The starting design was a nanobody modelled against a putative lipoprotein from Pseudomonadota. Every structure and binding effect described here was predicted by computation, and none was measured in the laboratory.

Target: MRSKILSIACLGGISITAHAQVACPSGWIPYSATSCGPAPRTQAAPTQQAPTFSLATTWGAIATDGVKGVLGTAVGGESERGAARTAMADCQAKGGATCKVQLTYSNGCGAMIVGSKGFSTAGAGTREEAIQKGMAICQTDGDTACRLYYTDCSLPKSAR

Starting nanobody: EVQLVESGGGLVQPGGSLRLSCAASGGTLSKSQVGWFRQAPGKEREFVAAIDVEYGTTAYADSVKGRFTISADNSKNTAYLQMNSLKPEDTAVYYCAKDRGVGDLDWGQGTLVTVSS

Predicted structure:
């Protein structure tokens, strides 16, 4: 790595022959046949403490008012209740009158599917899986024309 | 599809009362939201009231709060709008609607309410 940044002393020609290097103090490297300097800093010392890594659960939610035709959503919530409140508030701000939480989910994805008779919501670890679950539920009432209406993900994030 | 049939409209004097019914067939109301809307001559359809039939949560337009009451009877698969203290400005065709999802509604054909002395 600190490869070649500094070896400039030698030009041309001549004497490269100085294989007899000056002895360098501990932690120093030759910059030329007759000089030493500190090793380039490789990167800030890696030591330090290893980063304490943890993943925090995040929550998403879906709320709807089917009569007023509004959808409220949340992702990235710190708790199930908080995500539900955020989705409800979003639904109400968009004009919902009888907003209702349809789904809360964590560390994953949610989907809402709408059919000819009703709708379904489902959560899963991936977007595709949540959609597939919602589609299967949509057919439970003998429903037809099931289609994806909404999907989003709320994935774990660094707690620091 | 769910079919909705409204009934109970008619002519009534100011201060009078009517109860509208919305009977559903081809699907159940018990896990749905049901709404009442109205359209006066020359105006856009406007929201009147809604109920979440599963949880019983209700909401009303400001113009009808305290005078109208929405309810549902799951054993009859029917929603109701009790309209009290009626005013001439309540004159409209009243429609019930059942949600199928956000913005997708099954509509009834409407029932006319006329408030006139």
């Amino acid at each position: 790595m600190r490869s070649k940044i500094l070896s400039i002393a030698c030009l041309g020609g001549i004497s490269i022959t100085a294989h007899a290097q000056v002895a360098c103090p501990s932690g120093w490297i030759p910059y030329s046949a007759t000089s030493c300097g500190p090793a380039p800093r490789t990167q800030a010392a890696p030591t330090q403490q290893a980063p304490t890594f943890s993943l925090a659960t995040t929550w998403g939610a879906i709320a709807t008012d089917g009569v007023k035709g509004v959808l409220g959503t949340a992702v990235g919530g710190e708790s199930e209740r908080g995500a539900a409140r955020t989705a409800m508030a979003d639904c109400q701000a968009k004009g919902g009158a009888t907003c209702k939480v349809q789904l809360t989910y964590s560390n994953g994805c949610g989907a809402m599917i709408v059919g000819s008779k009703g709708f379904s919501t489902a959560g899963a670890g991936t977007r595709e899986e949540a959609i597939q679950k919602g589609m299967a539920i949509c057919q439970t009432d003998g429903d037809t024309a099931c289609r994806l209406y909404y999907t989003d993900c709320s994935l774990p994030k660094s707690a620091r | 599809e769910v079919q909705l049939v409204e009934s109970g409209g008619g002519l009534v004097q100011p201060g009078g009362s009517l109860r509208l019914s919305c009977a559903a067939s081809g699907g159940t109301l018990s896990k749905s939201q049901v709404g009442w809307f109205r359209q006066a001559p020359g105006k856009e359809r406007e929201f009147v009231a809604a109920i979440d039939v599963e949880y019983g949560t209700t909401a009303y337009a400001d113009s009808v709060k305290g005078r109208f009451t929405i309810s549902a009877d799951n054993s009859k698969n029917t929603a109701y709008l009790q309209m009290n203290s009626l005013k001439p400005e309540d004159t409209a065709v009243y429609y019930c609607a059942k949600d199928r999802g956000v913005g997708d509604l099954d509509w009834g054909q409407g029932t006319l309410v006329t408030v006139s002395s």

With residues numbered sequentially along each chain, the nanobody's Phe37, Phe47 and Ala50 gathered around Val67 in a target loop. Asp52 and Glu54 of CDR2 formed salt bridges with the target's Lys100, while Val102 of CDR3 rested on a largely hydrophobic patch of strands. Each variant was built on the template, meaning the best design so far, and compared with it.

## Variant 1: Y55L and L105S

Tyr55 in CDR2 lay against the target's Lys100, and Leu105 in CDR3 grazed its Gly66 and Val67. With both replaced, the nanobody was predicted to bind far worse, and no reliable pose emerged. Losing either the aromatic cover for the lysine or the leucine's hydrophobic bulk could have been responsible.

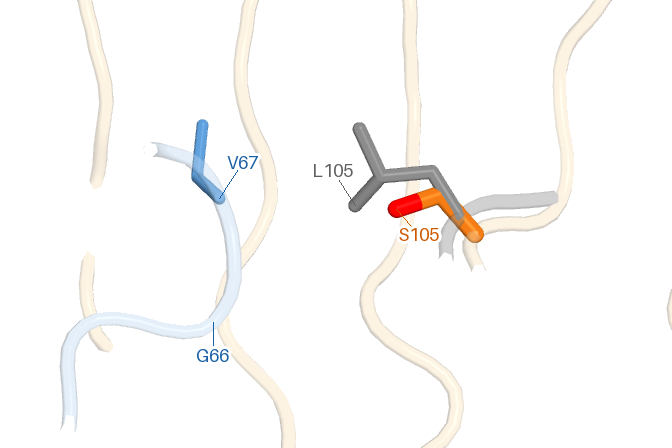
L105S overlaid on the template's pose near target Gly66 and Val67, with the old side chain gray, the new one orange and target residues blue. Dashes in these pictures mark polar contacts in a single prediction; some don't hold up in repeat predictions, and the text doesn't count them.

## Variant 2: V34P and R100G

Val34 in CDR1 only brushed the target's Val67. Arg100 in CDR3 lay along the target's Ser116 and Lys117, hydrogen-bonding to the backbone at Ser116 and Phe119. The pair of substitutions was predicted to be severely damaging, leaving the placement uncertain. Glycine removed the arginine's side-chain contacts, and proline may have distorted the backbone.

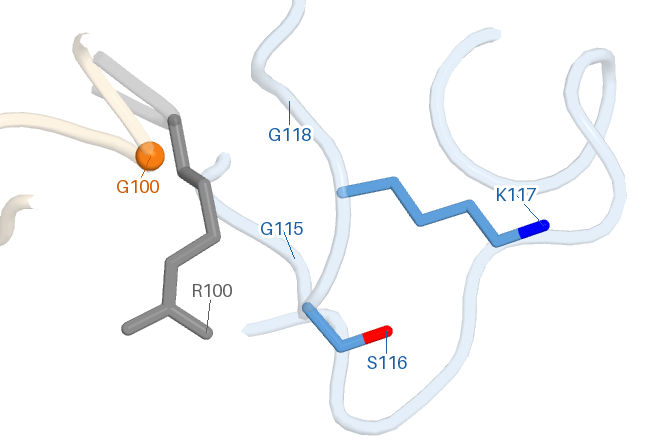
R100G overlaid on the template's pose beside target Gly115 to Gly118.

## Variant 3: G35S and L105Y

The nanobody's Gly35 and Leu105 both made glancing contact with the target's Val67. Predicted binding was much worse, with no dependable pose. Both substitutions added bulk and a hydroxyl, which this snug, nonpolar spot may not have accommodated.

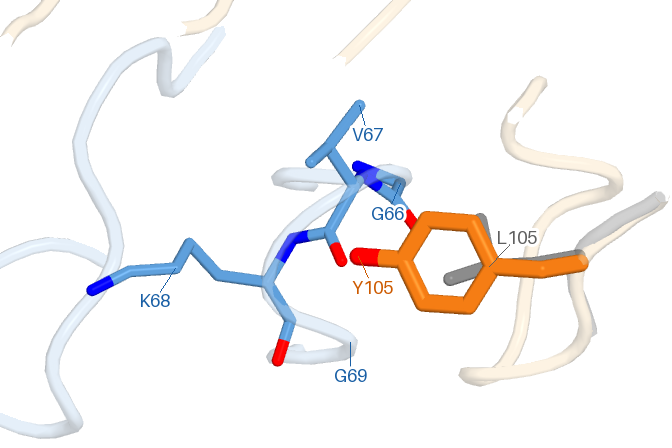
L105Y overlaid on the template's pose near target Gly66 to Gly69.

## Variant 4: R100Y

Here only the nanobody's Arg100, which ran along the target's Ser116 and Lys117, was replaced. Tyrosine was predicted to be highly damaging, and the complex could not be modelled with confidence. A rigid ring probably could not mimic arginine's flexible reach toward the target backbone.

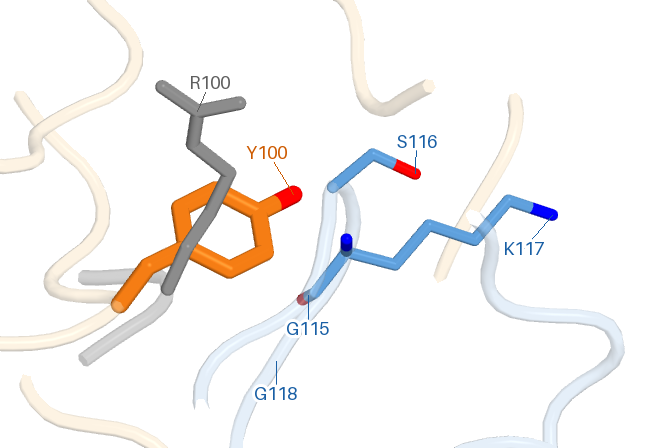
R100Y overlaid on the template's pose beside target Gly115 to Gly118.

## Variant 5: A50Y and V102K

Ala50 in CDR2 touched the target's Val67, and Val102 sat among target residues including Val70, Leu71, Met112 and Tyr149. This variant was predicted to bind far worse and had no convincing pose. Tyrosine may have crowded Val67, and lysine would have brought a charge into a hydrophobic patch.

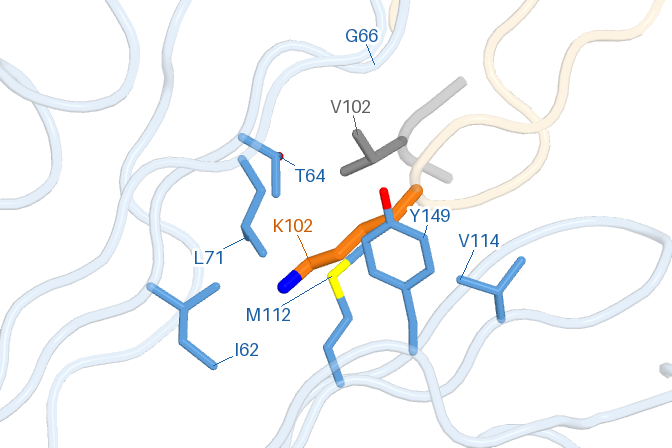
V102K overlaid on the template's pose among target Thr64, Leu71, Met112, Val114 and Tyr149.

## Variant 6: A50G

This substitution removed just the methyl group that the nanobody's Ala50 set against the target's Val67. It was predicted to be very damaging, again without a reliable pose. The methyl probably completed the packing around Val67, although glycine could also have loosened the nanobody's own strand.

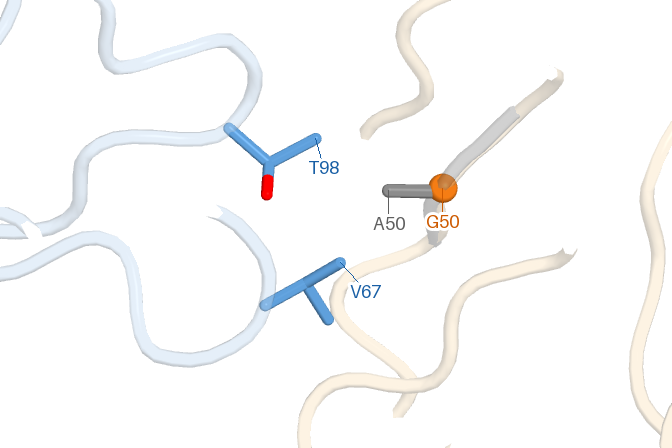
A50G overlaid on the template's pose near target Val67 and Thr98.

## Variant 7: Q33L and Y55D

Gln33 in CDR1 hydrogen-bonded to the target backbone at Gly66, Val67 and Thr98, while Tyr55 covered the target's Lys100. Much worse binding was predicted, and no pose could be trusted. Leucine's side chain could not make those hydrogen bonds and aspartate lacked the ring, so either might have been at fault. The starting design remained the template.

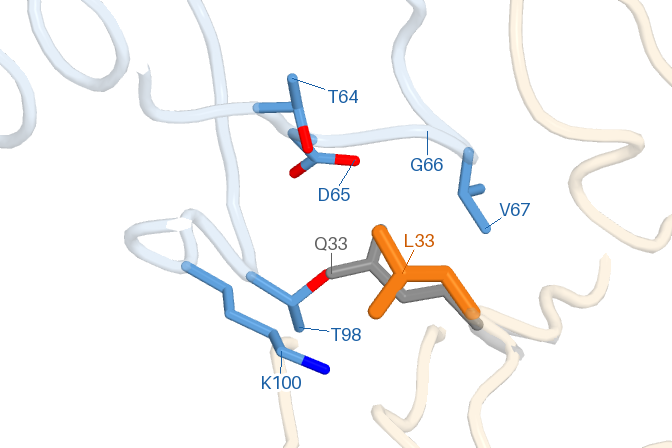
Q33L overlaid on the template's pose near target Asp65, Gly66, Val67 and Thr98.

## Variant 8: D99E and G103K

In CDR3, Asp99 rested on the target's Gly66, and Gly103 skimmed Gly66 and Gly69. The variant was predicted to bind better and became the template. Glu99 kept the Gly66 contact, and Lys103 leaned on the target's Arg147 despite their like charges. The nanobody's Asp104 lost its salt bridge to Arg147, and Arg100 its backbone bond to the target's Phe119. These contacts did not readily explain the gain.

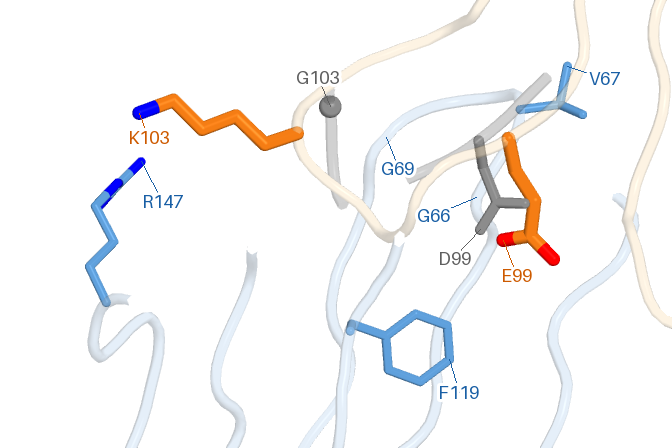
D99E and G103K near target Gly66, Gly69 and Arg147.

## Variant 9: G101S

Gly101 in CDR3 lightly touched the target's Gly66 and Phe119. Serine was predicted to be damaging, so it was not kept. It packed against the target's Val114, while the nanobody's Lys103 shifted from target Arg147 to Tyr149. The small side chain may have nudged this version of the loop into a poorer fit.

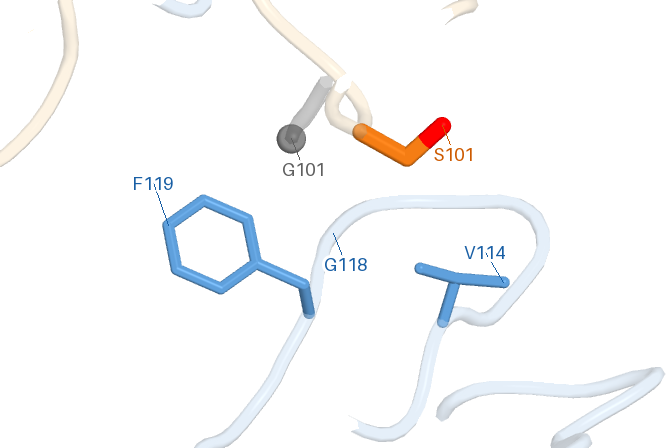
G101S near target Val114, Gly118 and Phe119.

## Variant 10: G101S and V102F

The same serine replaced Gly101, now alongside a change at Val102, which touched the target's Thr64, Gly69, Val70, Met112 and Tyr149. Together they were predicted to bind far better, and both entered the template. Phe102 retained those contacts and also reached Leu71, Val114 and Phe119. Ser101 now hydrogen-bonded to the target backbone at Gly115 and Gly118, and Lys103 moved away from Arg147 onto Gly69. The ring probably filled the hydrophobic patch more fully and reseated the loop in a way that suited serine, although V102F was never tried alone.

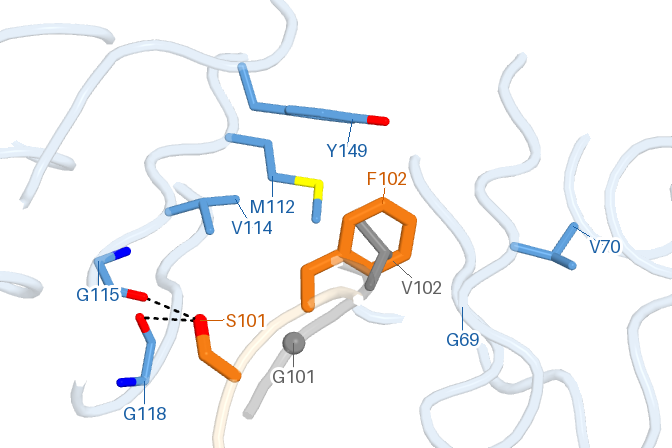
V102F and G101S among target Val70, Met112, Val114, Gly115, Gly118 and Tyr149.

## Variant 11: K103G

The template's Lys103 packed against the target's Gly69 and hydrogen-bonded to its backbone. Restoring glycine was predicted to be strongly damaging. Gly103 only grazed the target, and the nanobody's Phe47 lost contact with target Val67, though Leu105 gained it. Lysine therefore seemed to help anchor this version of CDR3.

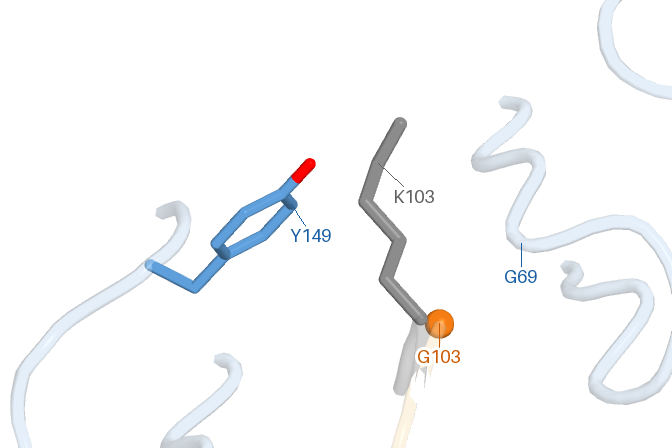
K103G near target Gly69 and Tyr149.

## Variant 12: Q33E

The nanobody's Gln33 was hydrogen-bonding to the target's Thr98 and to the Gly66 backbone. With glutamate there, the design was predicted to bind worse. Glu33 still made hydrogen bonds, but it placed a negative charge beside the target's Asp65, and repulsion was the likely cost.

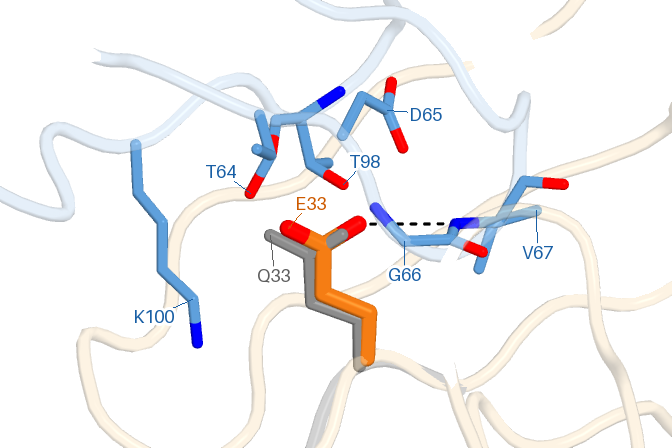
Q33E near target Asp65, Gly66, Val67 and Thr98.

## Variant 13: K31V and R100M

Lys31 in CDR1 had no lasting contact with the target, whereas Arg100 hydrogen-bonded to the backbone of target Ser116. The prediction was for worse binding. Val31 just reached the target's Lys100, and Met100 merely brushed the Ser116 loop. Losing the hydrogen bond was a plausible cause, consistent with the other Arg100 replacements, though K31V may have contributed.

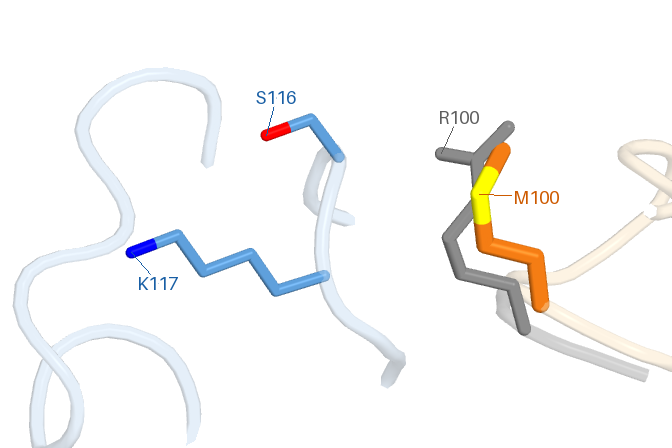
R100M beside target Ser116 and Lys117.

## Variant 14: D104I

Asp104 in CDR3, no longer paired with the target's Arg147, made only faint contact with Gly115. Isoleucine was predicted to be advantageous and was carried forward. It touched the target's Gly115 and Ser116 only lightly, so new packing explained little. Removing an unpartnered charge near the interface may have helped.

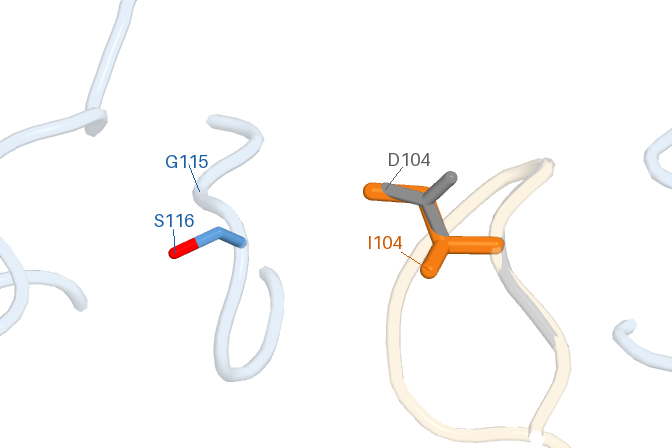
D104I near target Gly115 and Ser116.

## Variant 15: Q33E and T57K

Gln33 still bonded to the target's Gly66 and Thr98, and Thr57 in CDR2 skimmed Thr98. This combination was predicted to bind worse. Lys57 packed against Thr98 and hydrogen-bonded to the backbone of target Cys99, but Glu33 again sat beside Asp65. The new contacts apparently did not offset that repulsion.

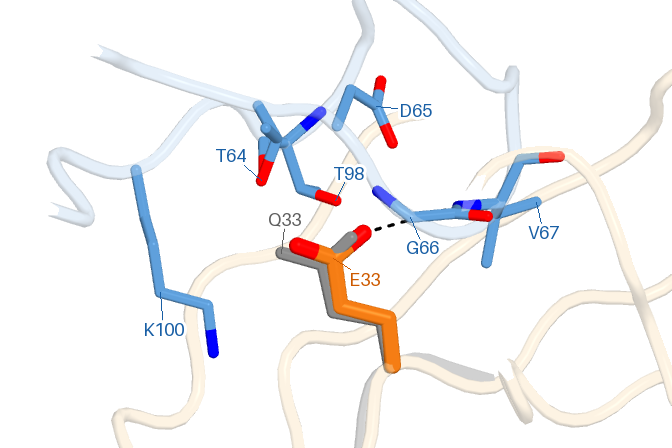
Q33E near target Asp65, Gly66, Val67 and Thr98.

## Variant 16: I51P and L105M

Ile51 in CDR2 was in marginal contact with the target's Thr98, as was Leu105 with Gly66 and Val67. The substitutions were predicted to be severely damaging, and no credible pose was found. Proline may have disrupted the strand carrying Ala50 and Asp52. Leu105 was never changed alone, so its role stayed unresolved.

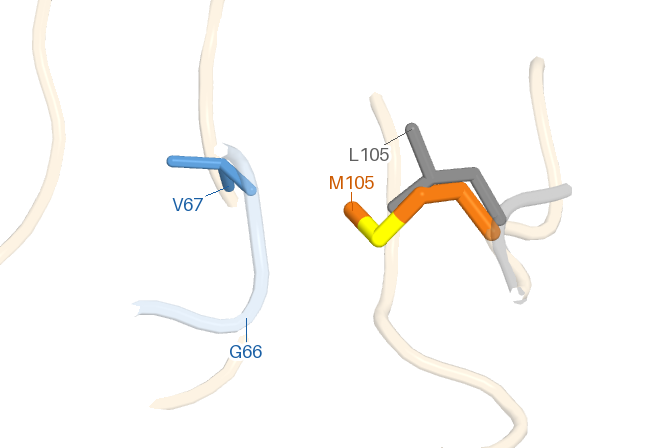
L105M overlaid on the template's pose near target Gly66 and Val67.

## What the predictions favored

The best design was variant 14, carrying D99E, G101S, V102F, G103K and D104I. It had a confidently modelled interface and was predicted to bind far better than the starting nanobody.

Final nanobody: EVQLVESGGGLVQPGGSLRLSCAASGGTLSKSQVGWFRQAPGKEREFVAAIDVEYGTTAYADSVKGRFTISADNSKNTAYLQMNSLKPEDTAVYYCAKERSFKILDWGQGTLVTVSS

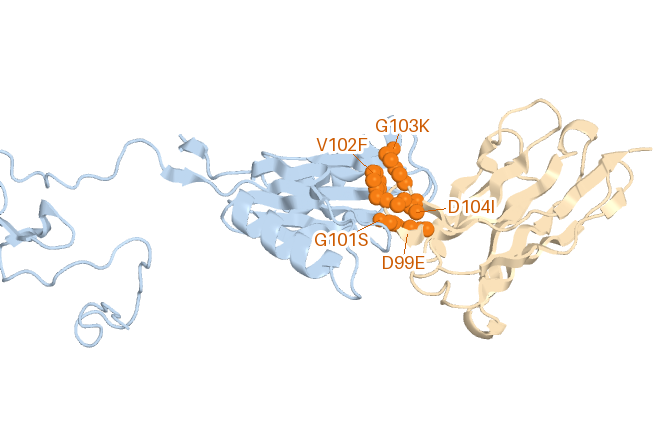
The final complex, with the target pale blue, the nanobody pale orange and the side chains that differ from the start as orange spheres.

The predictions favored an aromatic ring at nanobody position 102, filling the target's hydrophobic patch around Leu71, Met112 and Tyr149. Around it, they favored polar residues that bond to the target backbone: Arg100, Lys103 and, when paired with Phe102, Ser101. Isoleucine was preferred to an unpaired aspartate at 104.

Elsewhere, the favored design enclosed the target's Val67 with Phe37, Phe47 and the small Ala50, met the target's Lys100 with Asp52, Glu54 and Tyr55, and kept a neutral amide at 33. The clearest things to avoid were a negative charge at 33, glycine at 50 or 103, tyrosine at 100, and serine at 101 beside Val102. Prolines at 34 or 51 and lysine at 102 also looked risky, although each was tried only alongside another substitution.